# Substitutions in a minibinder against radial spoke head 14 homolog

A cysteine sits on a helical face of radial spoke head 14 homolog from Percomorphaceae, with leucines and a methionine nearby and charged residues toward the edges. This face is the site for an 86-residue minibinder. Every structure and binding outcome here is computed, not measured.

Target sequence: PEHPQNQREDSYLILMDPNRAPVAFGRRAVPQLFEQLQVQDPAHKVRALTSLCDLVHDPERLYQTVTGGFLEQLQVQLQDEDDAVRSKTCELLHLVMNHSIGR

Starting binder: NEEEDEEEMERLRKEHSEKAREKDEALEESIRYLAAGDPGPEALEELRRLYQKRQRLEIEIVEIGLELWRIAQRAERRRRRRRRRQ

Computed backbone of the complex, before any changes:
């Protein structure tokens, strides 16, 4: 309701998107989002997972996710007690596997 | 080795198909409850059960998919090594 429609200030738009976690620049983007999966709050986890779904469309971010030991963390999240965390984790894993990375 | 990987992939593909079918059947059952009209308390509990069943099956399907993906990664690494050794 407080979202101005007549401008696109990047930081303002990022702060007003409740479905996504803020994304760090550069190589910290993927690791920082995986650090956020350590919090107890399911809503924060879902927002971080949603941002990761956006990022893995970029081949460098996908490679980082696959090679950084993060897939094992996602497997743990499949057992999370929160229904939405489990569902979004499934979505992210489908995206990762569909990109057929063999490197 | 390659023969063991192919056997495991075939087993996993069959299990994947079986679970996908089971998930689809659970969805169809949910749709039948909803099509029957305004559900009472027992029908609502059954809809919740079917939703939870579908979610568990989706997790199992994703885990099988990940295992298939890991086997495919090993096969690709073997092919790259063979090409480099010529």

The binder meets the site with its second helix, where all the substitutions fall. Each variant is made from, and compared with, the incumbent, the best design so far.

## Arginine 80 to valine

Binder Arg80 only grazes target Gly102. Given valine, the model expects unaltered binding, and the incumbent stays. Val80 makes no lasting contact, while binder Gln55 and Ile59 lose their packing against target Arg86 and Leu78. Position 80 seems too peripheral to matter much.

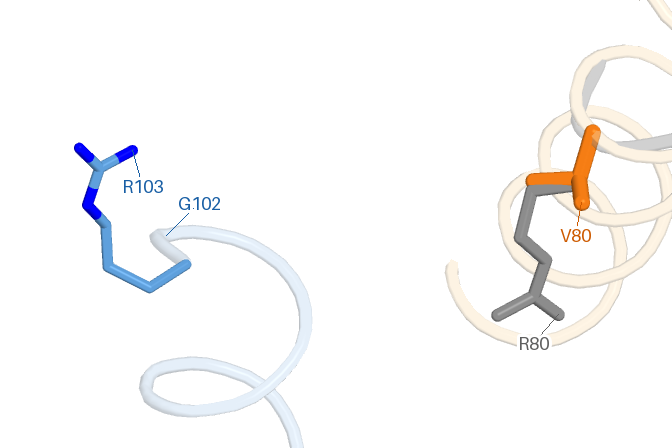
Arginine 80 to valine near target Gly102 and Arg103, with the old side chain gray, the new one orange and target residues blue. Throughout, dashed lines are the polar contacts of just the one model drawn; the discussion ignores those that don't recur across predictions.

## Isoleucine 59 to leucine

Binder Ile59 rests against target Leu78. With leucine, predicted binding deteriorates sharply. The model cannot place this variant reliably. Leucine has the same volume but branches farther from the backbone, so shape is the likely problem.

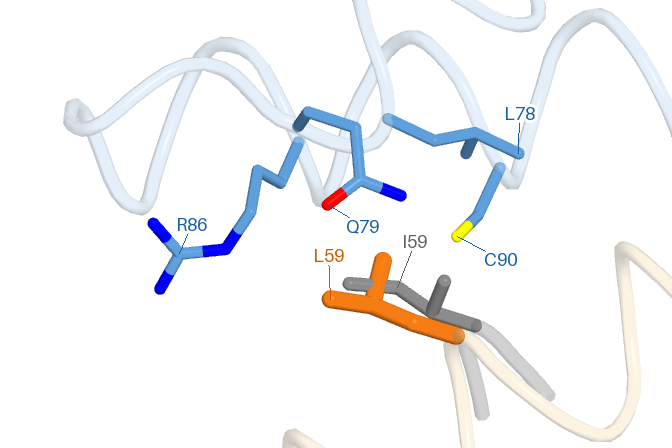
Isoleucine 59 to leucine, with target Leu78, Gln79, Arg86 and Cys90.

## Glycine 65 to proline

Binder Gly65 brushes target Met97. The proline variant underperforms the incumbent in predicted binding. No trustworthy complex emerges. Proline cannot donate a backbone hydrogen bond and probably distorts the binding helix.

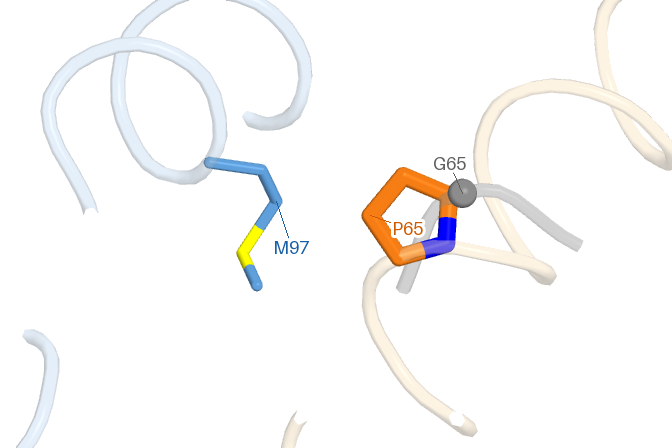
Glycine 65 to proline beside target Met97.

## Glutamate 76 to asparagine

Binder Glu76 lies against target Gly102. Versus the incumbent, the asparagine variant is predicted to bind about equally well and is not kept. Asn76 hydrogen-bonds to the backbone of target Gly102 and Arg103, but binder Tyr51 loses target Asp83, and Gln55 stops packing against Arg86. Gains and losses may cancel.

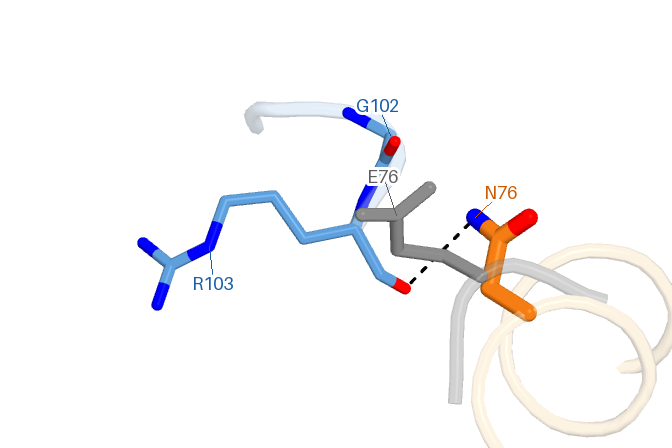
Glutamate 76 to asparagine near target Gly102 and Arg103.

## Arginine 70 to valine

Binder Arg70 forms a salt bridge with target Glu72 and a hydrogen bond with Gln75. With valine, the binder is expected to hold the target less firmly. Its placement becomes uncertain, plausibly because a short, nonpolar side chain can supply neither interaction.

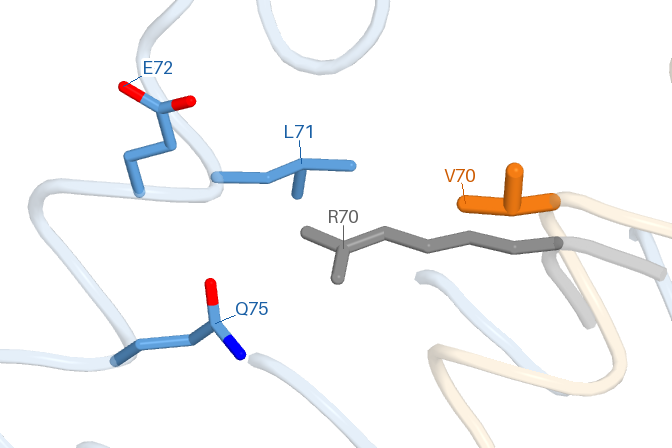
Arginine 70 to valine, with target Leu71, Glu72 and Gln75.

## Valine 62 to threonine

Binder Val62 sits against target Cys90, Leu93 and His94. Threonine improves predicted binding, and this variant becomes the incumbent. Thr62 keeps Cys90 and Leu93, adds Leu78 and hydrogen-bonds to His94. Binder Tyr51 and Gln55 lose their packing against target Asp83 and Arg86. Threonine probably suits this partly polar spot by keeping valine's shape while offering a hydroxyl.

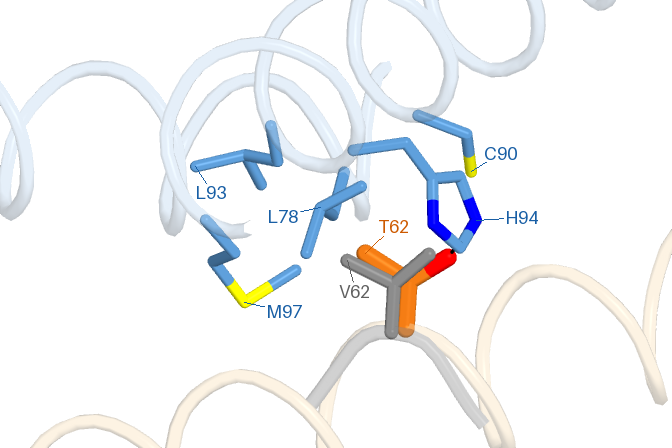
Valine 62 to threonine among target Leu78, Cys90, Leu93, His94 and Met97.

## Arginine 70 to methionine

Binder Arg70 still engages target Glu72 and Gln75. Given methionine, the model expects diminished binding. Met70 leans against Glu72, and binder Leu66 picks up target Leu93, but the salt bridge and hydrogen bond are gone. Length without charge appears insufficient.

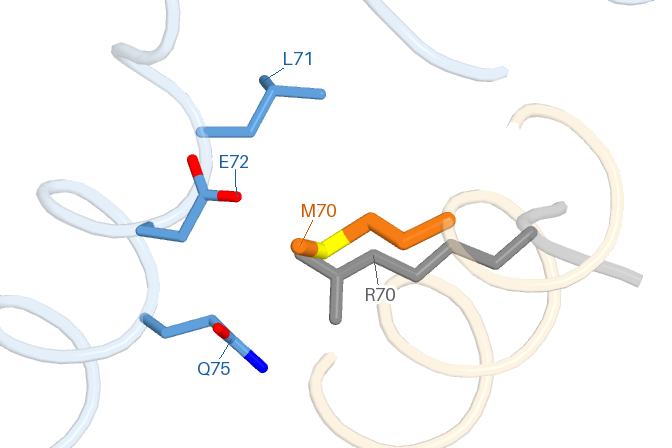
Arginine 70 to methionine, with target Leu71, Glu72 and Gln75.

## Isoleucine 59 to valine

In the incumbent, binder Ile59 touches target Leu78, Arg86 and Cys90. With valine, predicted binding improves, and the substitution is carried forward alongside Thr62. Val59 nestles against Arg86, and binder Gln55 gains a hydrogen bond to target Ser87. Valine keeps isoleucine's branch next to the backbone, unlike leucine, and its smaller size may let the helix settle better.

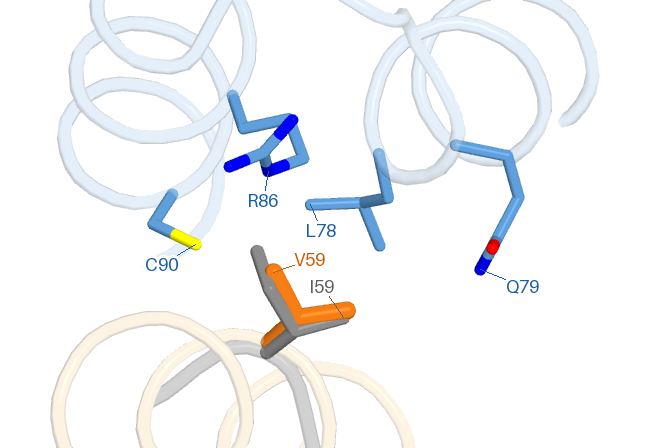
Isoleucine 59 to valine, with target Leu78, Gln79, Arg86 and Cys90.

## Glutamate 63 to aspartate

Binder Glu63 hydrogen-bonds to target Gln79. The aspartate variant falls far below the incumbent in predicted binding. The model finds no dependable arrangement for it. The charge is unchanged, so the shorter reach is a likely cause.

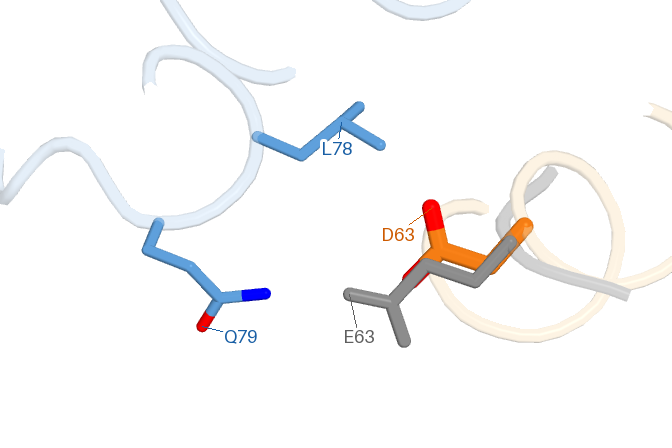
Glutamate 63 to aspartate, laid onto the earlier design's pose, with target Leu78 and Gln79.

## Arginine 70 to methionine, with Val59 present

Binder Arg70 retains its bonds to target Glu72 and Gln75. Versus the incumbent, the methionine variant is predicted to bind worse. Met70 only skims both residues. Binder Leu66 gains target Leu93, but binder Tyr51, Gln55 and Glu58 lose contacts with Asp83, Ser87 and Cys90, respectively. Losing arginine's polar tip again seems costly.

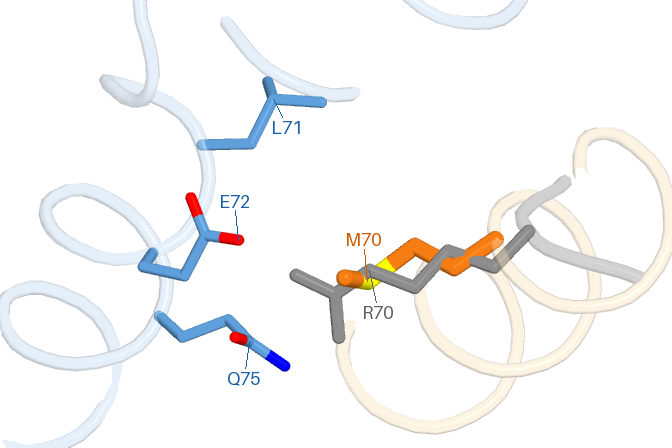
Arginine 70 to methionine near target Leu71, Glu72 and Gln75.

## Leucine 66 to phenylalanine

Binder Leu66 lies against target Gln75 and Met97. With phenylalanine, the modelled binder holds the target less firmly. Phe66 additionally reaches Leu71 and Leu93, yet the salt bridge from binder Arg70 disappears, as do the hydrogen bonds from Tyr51 and Gln55. The ring may shift the helix, buying local packing at the expense of polar contacts.

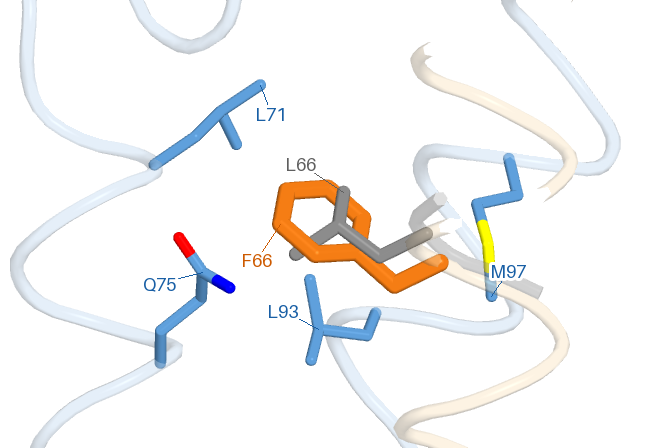
Leucine 66 to phenylalanine among target Leu71, Gln75, Leu93 and Met97.

## Glutamate 76 to aspartate

Binder Glu76 has no persistent target contact in this incumbent. Aspartate leaves predicted binding essentially alone and is not kept. Asp76 is equally unengaged, consistent with a tolerant position at the rim.

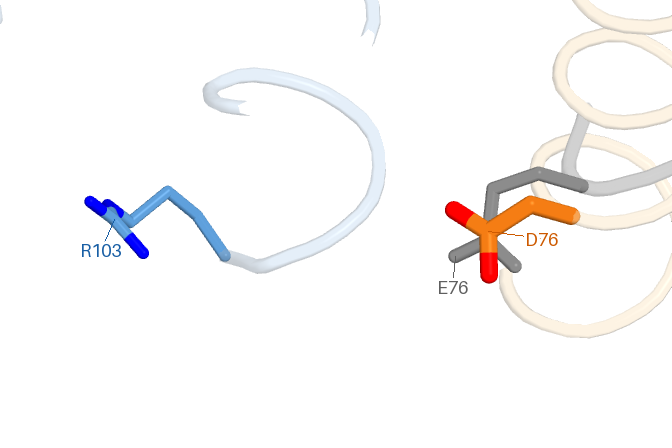
Glutamate 76 to aspartate near target Arg103.

## Glutamate 58 to aspartate

Binder Glu58 rests on target Cys90. Given aspartate, the model expects about the same binding, so the incumbent stands. Asp58 scarcely reaches Cys90. Binder Trp69 gains a hydrogen bond to target Ser100, while Tyr51 loses its bond to Asp83. Close packing from position 58 appears dispensable.

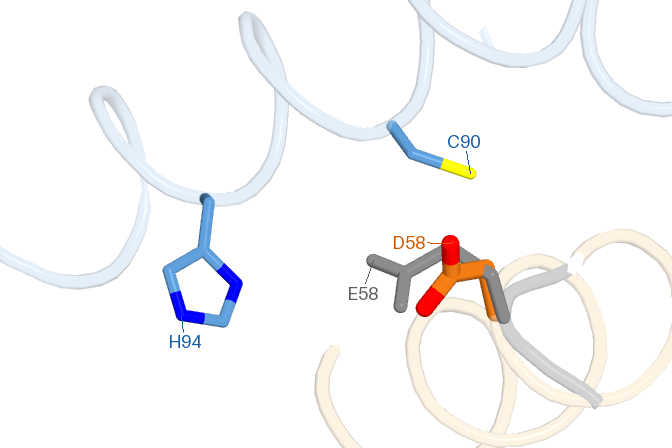
Glutamate 58 to aspartate, with target Cys90 and His94.

## Valine 59 to tyrosine

Binder Val59 sits against target Arg86. With tyrosine, predicted binding deteriorates severely. No credible bound arrangement results. An aromatic ring probably overfills a space that favors compact side chains branched near the backbone.

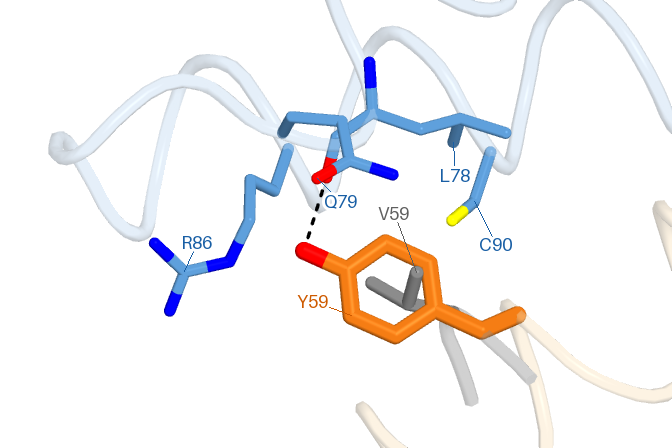
Valine 59 to tyrosine, with target Leu78, Gln79, Arg86 and Cys90.

## Glutamine 55 to leucine

Binder Gln55 hydrogen-bonds to target Ser87. The leucine variant outperforms the incumbent in predicted binding and replaces it. Leu55 lies across target Asp83, Arg86 and Ser87, and binder Gln52 takes over from Tyr51 in hydrogen-bonding to Asp83. These target residues are polar, but their carbon atoms likely offer a surface that leucine covers well.

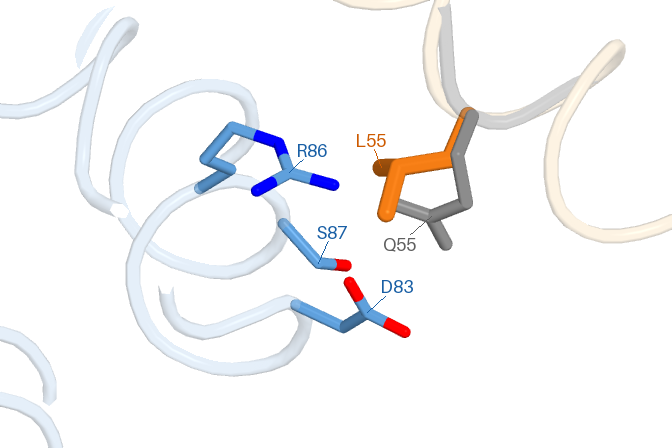
Glutamine 55 to leucine, with target Asp83, Arg86 and Ser87.

## Glutamate 63 to aspartate, with Leu55 present

Binder Glu63 still hydrogen-bonds to target Gln79. Versus the incumbent, the aspartate variant is predicted to bind worse. Asp63 makes only glancing contact with Gln75 and Leu78 and misses Gln79, supporting the idea that glutamate's length matters.

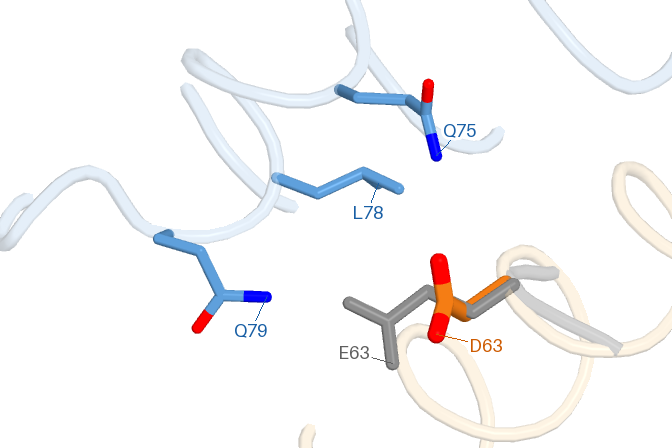
Glutamate 63 to aspartate, with target Gln75, Leu78 and Gln79.

## Leucine 55 to threonine

Binder Leu55 covers target Asp83, Arg86 and Ser87. With threonine, the binder is expected to hold the target far less firmly. Thr55 just brushes Arg86, and binder Gln52 loses its bond to Asp83. Threonine seems too short to span this patch.

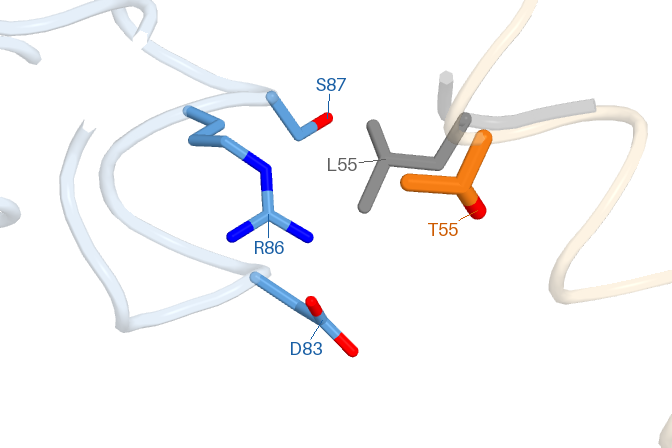
Leucine 55 to threonine, with target Asp83, Arg86 and Ser87.

## What this target wants from a binder

The best design carries valine 62 to threonine, isoleucine 59 to valine and glutamine 55 to leucine. Its predicted binding is far better than the starting design's, and its interface is modelled with confidence.

Final binder: NEEEDEEEMERLRKEHSEKAREKDEALEESIRYLAAGDPGPEALEELRRLYQKRLRLEVEITEIGLELWRIAQRAERRRRRRRRRQ

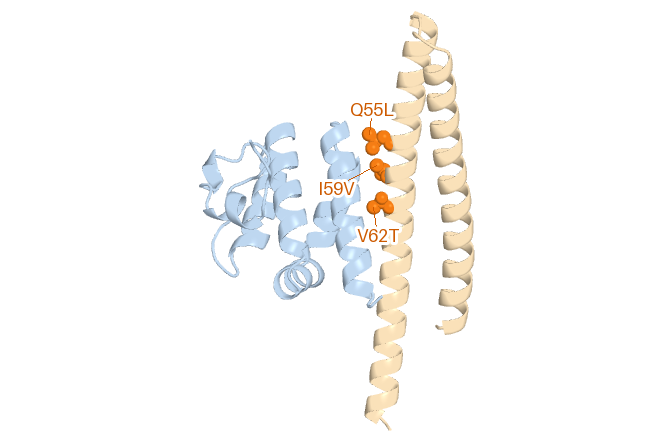
The final complex, with the target pale blue, the binder pale orange and side chains that differ from the start as orange spheres.

The predictions favor compact side chains branched near the backbone around target Cys90. Binder Val59 meets Arg86 and Cys90, while Thr62 meets Leu78, Cys90 and Leu93. Threonine's earlier hydrogen bond to His94 is absent from the final model, so its advantage may not rest on that bond. At binder position 55, they favor leucine's nonpolar reach across target Asp83, Arg86 and Ser87.

Farther along, binder Leu66 suits target Gln75 and Met97. Binder Trp69, never varied, covers target Val66, Leu71, Met97 and Ile101 and hydrogen-bonds to Ser100. Long charged side chains are favored at binder positions 63 and 70, with glutamate reaching target Gln79 and arginine engaging Glu72 and Gln75.

The predictions argue against leucine or tyrosine at binder position 59, phenylalanine at 66, proline at 65, shorter side chains at 55 or 63, and nonpolar replacements at 70. Positions 58, 76 and 80 tolerate the substitutions tried, with no predicted gain.